Biochemist: Which surface of the target does this minibinder cover? The target is a zinc- or iron-chelating domain-containing protein from Aliiroseovarius, and the binder has 64 residues.

Target sequence: MTSPPDPQDMSALVADCAACAGLCCVAPGFDAGDDFAFDKRALAPCRHLGDDNLCRIHETLEDQGFPGCARFDCKGAGPYVMTHIFPRKRWRKDRETLEAIAEAYRRMRAICDMIELFRAAERLPLSPAQETARRDMLDRLLPRPAWTADTLAQAEQGGILSDARAVLSGFRDAATRHQVLRPPCPEHRLS

Starting binder: SELAFLYLYINLMEIFDDKIADKMFEILRSHRPSEETIEKIIEVAKKYPNDPEKVLKKIKKILK

In silico complex, binder last:
């Protein structure tokens, strides 16, 4: 019997799009335009989503007018929601289940975006106090035990994303210093 | 790279409120622009700090 997945290991979840149950094709809405060939309302399954939770046109997305889908990366939000928050639920079961899963997905998408930024910040020339703040915020963003629908909602309402932004804003001098020290891009050099 | 996107987000948050900065960041991140393009976007944002709609339009043109 295998151990349950570690709720703090997002790298494995990011690599496993098969675990996302097609949430990117269900939960978000999109408008017809440069990125999407038709309108889709939030919570309406895309007409190209198959019963296997895979996009039928995945290999030709750009050619068929869906470059927005071709670029999309949920950064592990879909797999996390379906593995840790709703492990025995299916969004097809009923509307109430779909709405609960989609709301958790929306919240987890924002969390995953922040996790990626806080992981990238490790490479900045942070002070010891700033590195401590970075690690502490990561622990809040990816807790043990895993998020529930309720604790994720409470964290959003309590301002976890605002707190994360404040920590990142404190890294401005380190980020600017890192950018200044990089060699100029050859394409932008004039001689 | 992820560091270039972090630098982008920090600059946008300094110039614009969080909601607007988040919208701009999501558009840019989804297009995977080069570091040179990110730097150009930051300069556009600094040039028009009080006109986020103009900055959004310029971002979309740069990404096409």
């Amino acid at each position: 019997m295998t151990s349950p997945p570690d709720p703090q290991d997002m790298s494995a979840l990011v690599a496993d799009c098969a675990a996302c149950a097609g949430l990117c094709c269900v939960a978000p809405g999109f408008d017809a335009g440069d990125d999407f060939a038709f309108d889709k309302r939030a919570l309406a399954p895309c007409r190209h989503l198959g019963d296997d939770n895979l996009c039928r046109i995945h290999e030709t997305l750009e050619d068929q007018g869906f470059p927005g889908c071709a670029r999309f990366d949920c950064k592990g939000a879909g797999p996390y929601v379906m593995t840790h928050i709703f492990p025995r639920k299916r969004w097809r079961k009923d509307r109430e289940t779909l709405e609960a899963i989609a709301e958790a997905y929306r919240r987890m998408r924002a969390i995953c975006d922040m996790i990626e930024l806080f992981r990238a910040a490790e490479r900045l020339p942070l002070s010891p106090a700033q590195e401590t703040a970075r690690r502490d915020m990561l622990d809040r963003l990816l807790p043990r035990p895993a998020w529930t629908a309720d604790t994720l909602a409470q964290a959003e309402q309590g301002g976890i994303l605002s707190d994360a932004r404040a920590v990142l804003s404190g890294f401005r001098d380190a980020a600017t210093r890192h950018q200044v020290l990089r060699p100029p891009c050859p394409e932008h050099r004039l001689s | 790279s992820e560091l270039a996107f972090l630098y982008l987000y920090i600059n946008l948050m300094e110039i614009f409120d969080d909601k607007i900065a988040d919208k701009m960041f999501e558009i840019l991140r989804s297009h995977r622009p080069s570091e040179e393009t990110i730097e150009k976007i930051i300069e556009v944002a600094k040039k028009y700090p009080n006109d986020p709609e103009k900055v959004l339009k310029k971002i979309k043109k740069i990404l096409k």

Structural biologist: It covers a mostly helical face, where the target's Leu117, Ala120, Ala121, Leu124, Leu168 and Phe171 form a nonpolar patch bordered by Arg123, Arg165 and Arg172. The binder's first helix lies on that patch, while its second and third helices meet mainly polar and charged residues. All the structures and binding effects we discuss are inferred by computation, not measured.

Biochemist: What happens with proline in place of the binder's Leu3?

Structural biologist: Computed binding goes up, and this variant becomes the parent sequence, the one we build on and compare against. Leu3, early in the first helix, touches the target's Ala120, Arg123, Leu124 and His178; proline keeps only Arg123 and His178. Elsewhere, binder Arg29 gains a hydrogen bond to the backbone of target Asp113, while some other contacts disappear. Proline often suits a helix's first turn, which may help here.

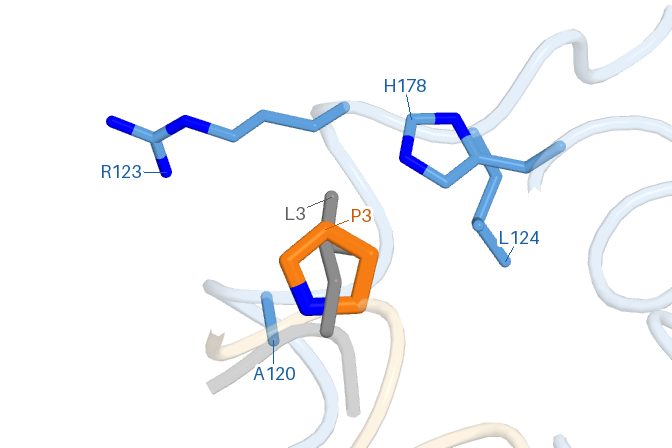
Proline (orange) in place of Leu3 (gray), with target Ala120, Arg123, Leu124 and His178 (blue). Only one of the repeated predictions is pictured each time, with dashes for its possible hydrogen bonds; the text counts only contacts that most of the models share.

Biochemist: And proline in place of Met13?

Structural biologist: That ranks far lower. Met13 rests against target Arg165, but the variant cannot be placed reliably on the target. This far into the first helix, proline probably disrupts the backbone hydrogen bonding.

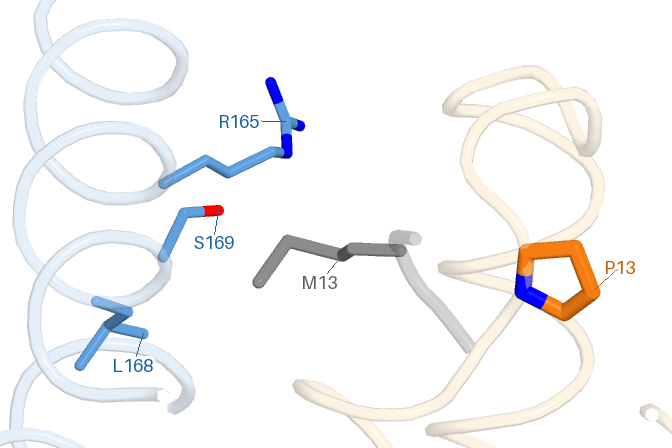
Proline in place of Met13, overlaid on the parent's pose, with target Arg165, Leu168 and Ser169.

Biochemist: What about glutamine in place of His31, together with tryptophan in place of Glu35?

Structural biologist: Computed binding goes down sharply. In the second helix, His31 leans on target Arg71, which glutamine only grazes. In the third, Glu35's salt bridge to target Arg182 gives way to tryptophan lying against target Gln179. Binder Arg29 also loses its hydrogen bond to target Asp113. Neither substitution can be blamed individually.

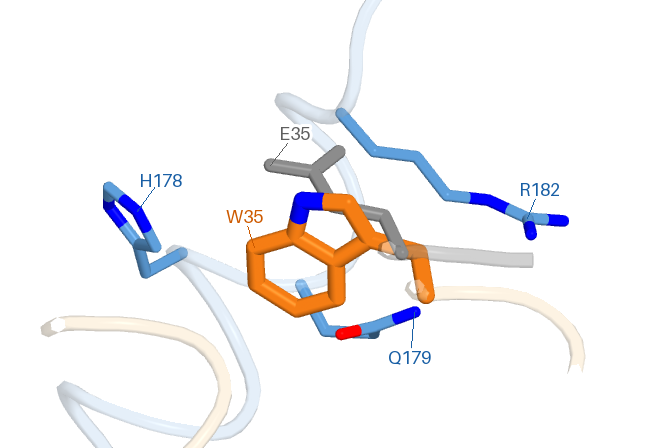
Tryptophan in place of Glu35, with target His178, Gln179 and Arg182.

Biochemist: How does threonine in place of Ser1 fare?

Structural biologist: It ranks about the same, so the parent sequence stays. The terminal serine has no steady partner, and threonine merely brushes target Arg123.

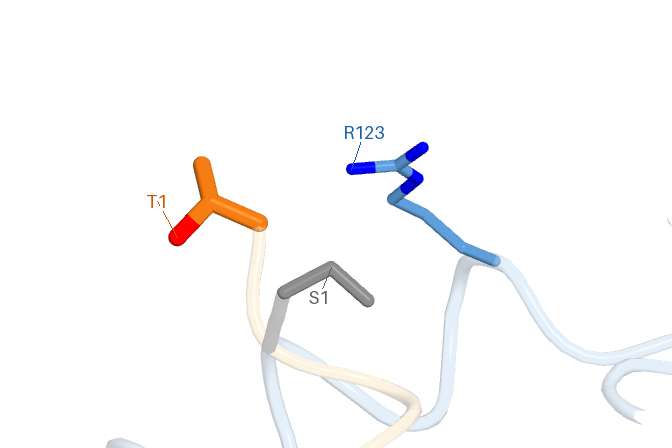
Threonine in place of Ser1, with the parent overlaid on the variant's pose, beside target Arg123.

Biochemist: Suppose we have leucine in place of Tyr7 and tryptophan in place of Asp22?

Structural biologist: The pair ranks lower. Tyr7, in the first helix, spans target Ala175, Thr176 and Gln179, and leucine misses Thr176. In the second helix, tryptophan reaches target Asp113 and Met114 but gives up Asp22's salt bridge to target Arg165. Either loss could matter, despite a new hydrogen bond from binder Asn11 to target Arg172.

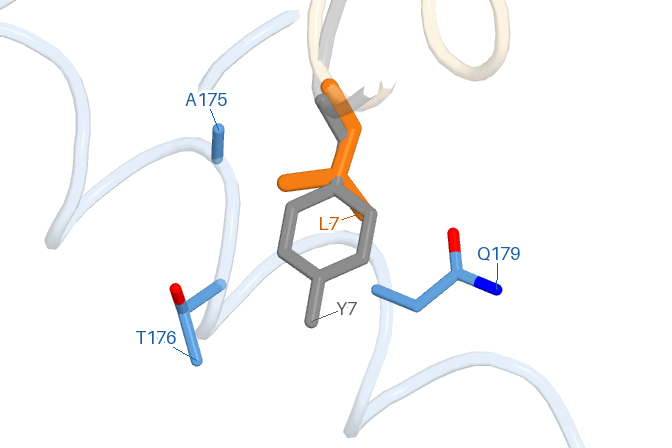
Leucine in place of Tyr7, with target Ala175, Thr176 and Gln179.

Biochemist: What does lysine in place of Glu35 do?

Structural biologist: Computed binding is essentially unchanged, and glutamate stays. Lysine loses the salt bridge to target Arg182 and settles against target Gln179. Since even a charge reversal is tolerated, that bridge seems dispensable.

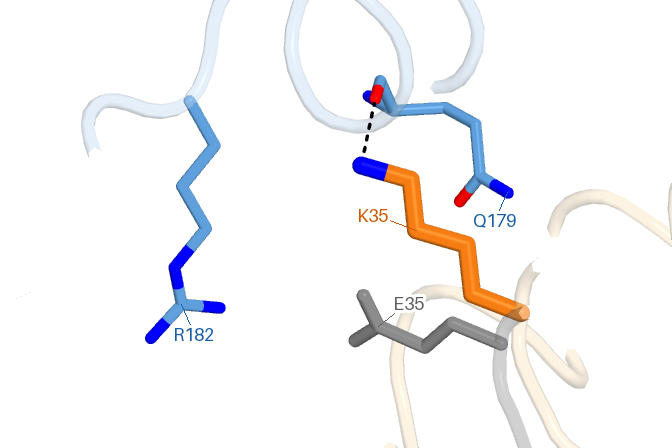
Lysine in place of Glu35, with target Gln179 and Arg182.

Biochemist: And isoleucine in place of Glu2, with tyrosine in place of Glu35?

Structural biologist: Here computed binding goes down. Isoleucine, at the start of the first helix, touches target Ala120 just as glutamate does. Tyrosine trades the salt bridge for contact with target Arg182 and Gln179, hydrogen bonding to the latter, while binder Arg29 loses its hydrogen bond to target Asp113. Given the lysine result, the missing bridge is an unlikely explanation, and the cause remains unclear.

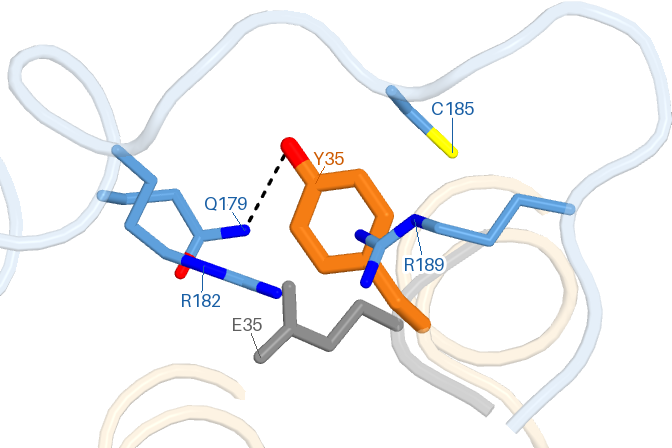
Tyrosine in place of Glu35, with target Gln179, Arg182, Cys185 and Arg189.

Biochemist: What about tyrosine in place of Phe25?

Structural biologist: This variant ranks higher and becomes the parent sequence, with Pro3 retained. Either ring reaches from the second helix to target Leu117. Binder Tyr9 gains contact with target Met114, while binder Arg29 loses its interactions with target Asp113. A hydroxyl may suit the edge of the nonpolar patch, but the contacts don't clearly explain the gain.

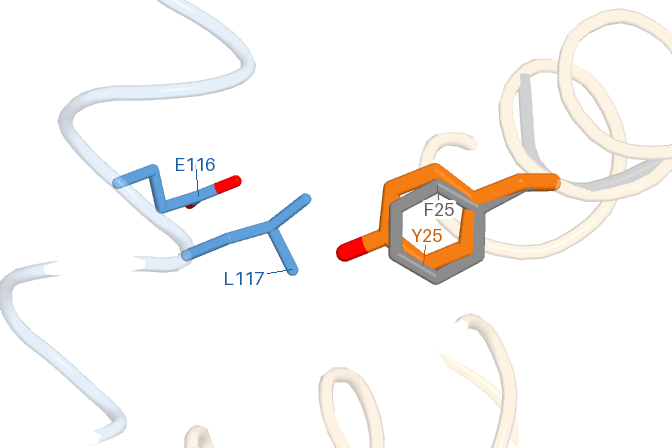
Tyrosine in place of Phe25, with target Glu116 and Leu117.

Biochemist: How about lysine in place of Tyr9, plus isoleucine in place of Glu14?

Structural biologist: Computed binding goes down a long way. Both sit in the first helix. Tyr9 contacts target Met114, Leu117 and Leu168 and hydrogen bonds to Arg165; lysine keeps only Leu117 and brings positive charge toward an arginine-rich surface. Isoleucine still touches target Arg172 but cannot replace Glu14's salt bridge. Binder Tyr25 also loses target Leu117. Both substitutions could contribute.

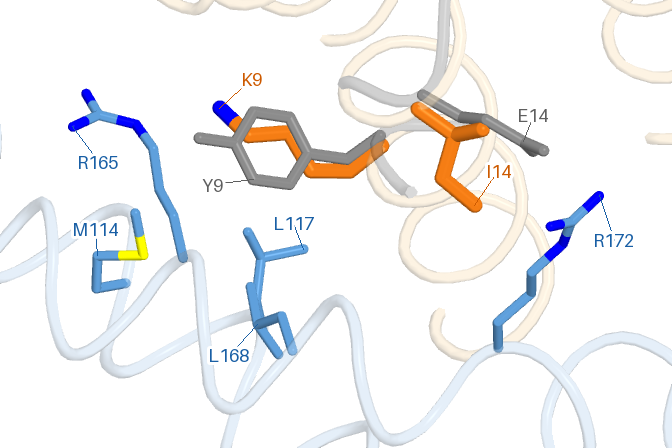
Lysine in place of Tyr9 and isoleucine in place of Glu14, with target Met114, Leu117, Arg165, Leu168 and Arg172.

Biochemist: And isoleucine in place of Leu6, with phenylalanine in place of Ile10?

Structural biologist: Together they rank far lower. Both face the nonpolar patch from the first helix. Position 6 loses target Leu117 and Leu168 and picks up Ala120. Phenylalanine keeps Ile10's contacts with target Leu168, Phe171 and Arg172 and adds Ser169 and Ala175, while binder Tyr7 loses Ala175. The larger ring may crowd the interface, though this pair alone cannot establish that.

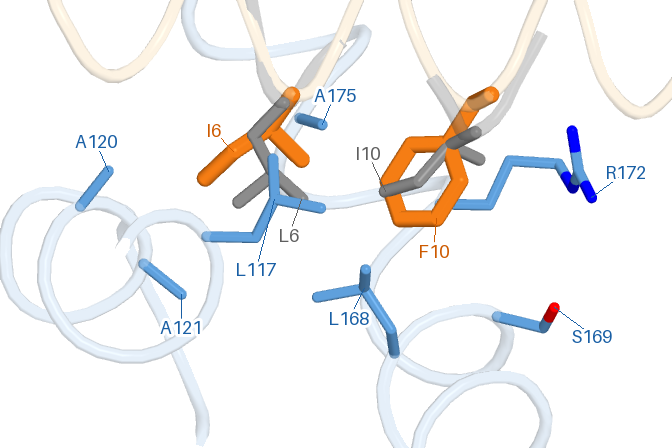
Isoleucine in place of Leu6 and phenylalanine in place of Ile10, with target Leu117, Ala120, Ala121, Leu168, Ser169, Arg172 and Ala175.

Biochemist: What happens with glutamate in place of Lys23?

Structural biologist: The ranking hardly moves, and lysine stays. Neither side chain at this second-helix position steadily contacts the target, which probably explains the indifference to charge.

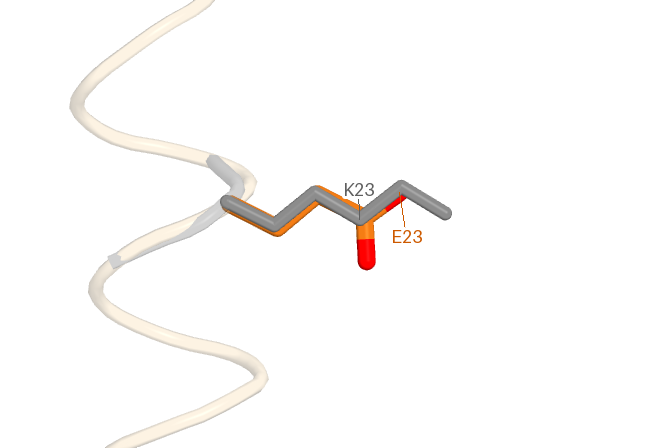
Glutamate in place of Lys23, with no target residue near enough to draw.

Biochemist: What about isoleucine in place of Leu6 by itself?

Structural biologist: Computed binding holds about level, so leucine stays. Isoleucine keeps target Leu117, Ala121 and Leu124, exchanging Leu168 for Ala120. A similarly sized nonpolar side chain seems acceptable, which points to Phe10, alone or combined with Ile6, as the source of that pair's large drop.

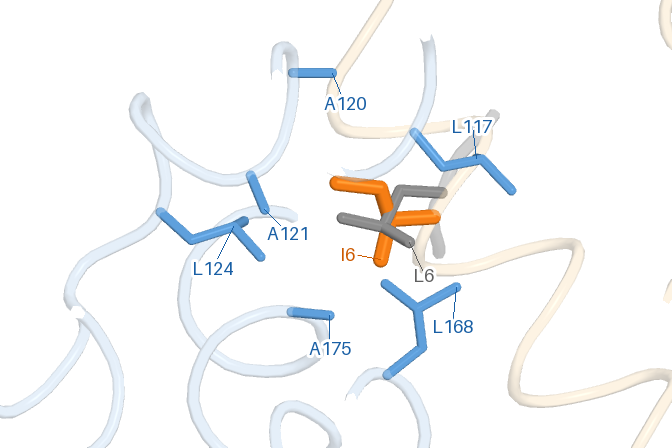
Isoleucine in place of Leu6, with target Leu117, Ala120, Ala121, Leu124, Leu168 and Ala175.

Biochemist: And valine in place of Ile10?

Structural biologist: It ranks roughly alongside the parent sequence and isn't carried forward. Valine loses target Phe171 but keeps Leu168 and Arg172. This position appears to tolerate a little less bulk.

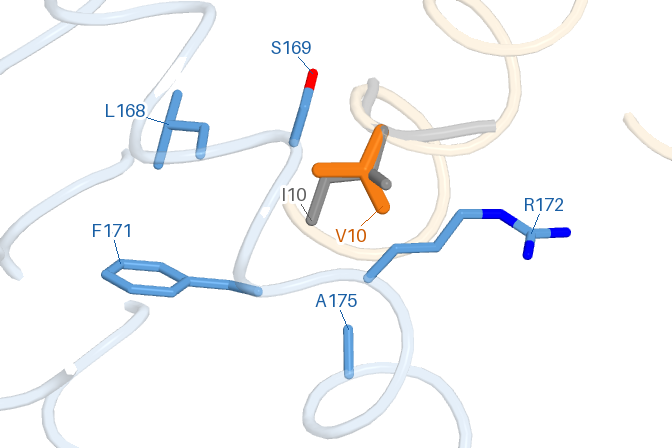
Valine in place of Ile10, with target Leu168, Ser169, Phe171, Arg172 and Ala175.

Biochemist: How does glutamine in place of Tyr7 fare?

Structural biologist: Computed binding goes down. Glutamine touches target Ala175 and hydrogen bonds to Gln179 but, like leucine earlier, misses Thr176. The ring's broad coverage is probably worth more than the new hydrogen bond.

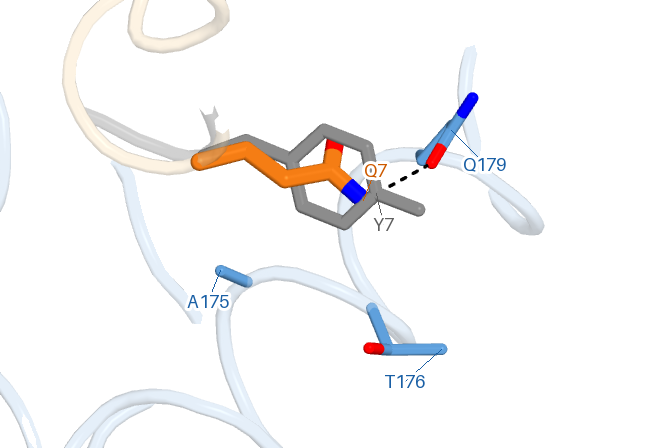
Glutamine in place of Tyr7, with target Ala175, Thr176 and Gln179.

Biochemist: Suppose we have threonine in place of Tyr7 and leucine in place of Tyr9?

Structural biologist: That variant ranks far lower. Threonine scarcely reaches target Ala175 and Gln179. Leucine only skims target Leu117 and Leu168, losing Met114 and the hydrogen bond to Arg165. The smaller side chains apparently fall short of the surface, though their separate costs are unknown.

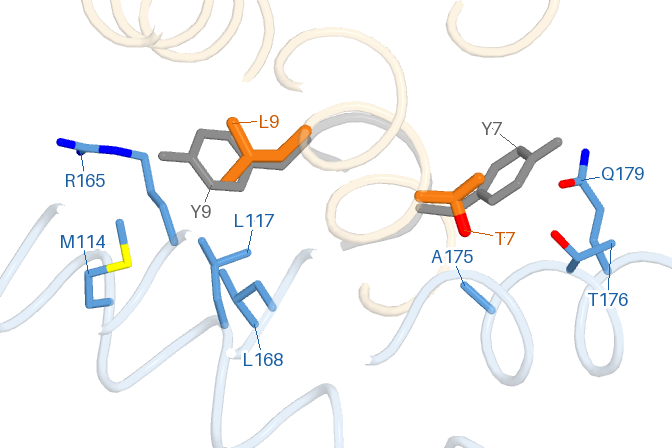
Leucine in place of Tyr9 and threonine in place of Tyr7, with target Met114, Leu117, Arg165, Leu168, Ala175, Thr176 and Gln179.

Biochemist: What about valine in place of Leu28, with alanine in place of Pro33?

Structural biologist: Computed binding goes up, and both join Pro3 and Tyr25 in the parent sequence. Position 28 lies in the second helix and position 33 in the following loop, and neither steadily contacts the target before or after. Binder Glu39 gains a hydrogen bond to target Gln179, so the third helix may settle differently. Any such effect is indirect and can't be assigned to either substitution.

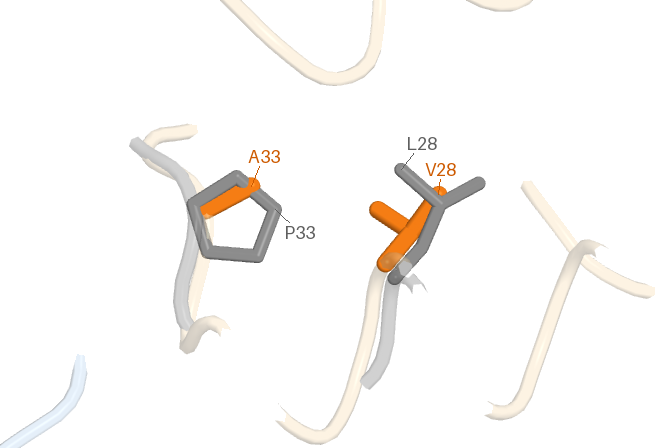
Alanine in place of Pro33 and valine in place of Leu28, with no target residue near enough to draw.

Biochemist: And lysine in place of Leu6?

Structural biologist: It ranks far lower. Leu6 nestles among target Leu117, Ala121, Leu124 and Leu168, whereas the lysine variant has no dependable predicted placement. Isoleucine is tolerated here, so the likely problem is burying a charge among nonpolar side chains.

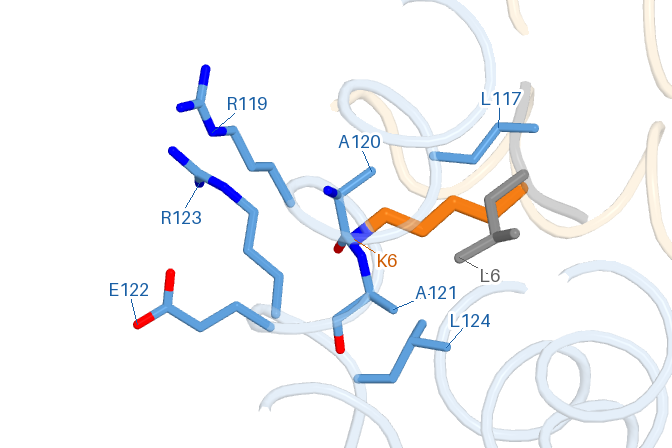
Lysine in place of Leu6, overlaid on the parent's pose, with target residues including Leu117, Ala120, Ala121 and Leu124.

Biochemist: Which design ranks highest overall?

Structural biologist: The one with proline in place of Leu3, tyrosine in place of Phe25, valine in place of Leu28 and alanine in place of Pro33. It ranks far higher than the starting binder, and its interface is predicted with confidence.

Final binder: SEPAFLYLYINLMEIFDDKIADKMYEIVRSHRASEETIEKIIEVAKKYPNDPEKVLKKIKKILK

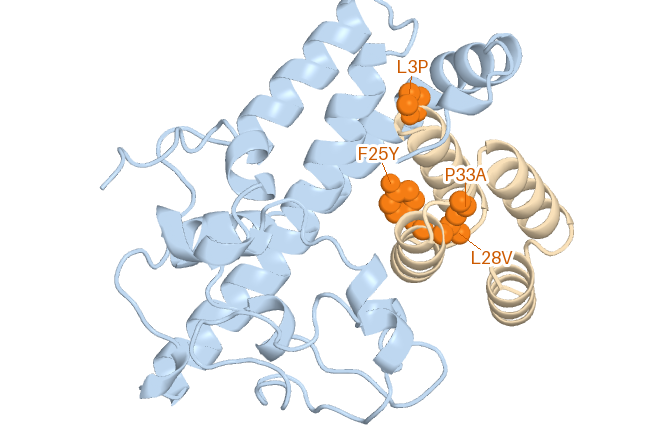
The whole final complex, with the target pale blue, the binder pale orange and side chains that differ from the start as orange spheres.

Biochemist: So what does this target want from a binder?

Structural biologist: The predictions favor an unbroken first helix with aliphatic side chains on the nonpolar patch: leucine or isoleucine at binder position 6, and isoleucine or valine at 10. They favor tyrosines on either side, with Tyr7 covering target Ala175, Thr176 and Gln179, and Tyr9 joining the patch to target Arg165. Around this core, binder Glu14 pairs with target Arg172, and binder Asp18 and Asp22 with target Arg165, although no variant isolates those bridges. Pro3, Tyr25 and the combination of Val28 and Ala33 are also favored, while positions 1, 23 and 35 each tolerate the single substitution examined.

The predictions argue against lysine at 6, proline at 13, smaller replacements for the tyrosines at 7 and 9, and probably a bulky ring at 10. The evidence against changing Tyr9 or enlarging Ile10 comes only from paired substitutions.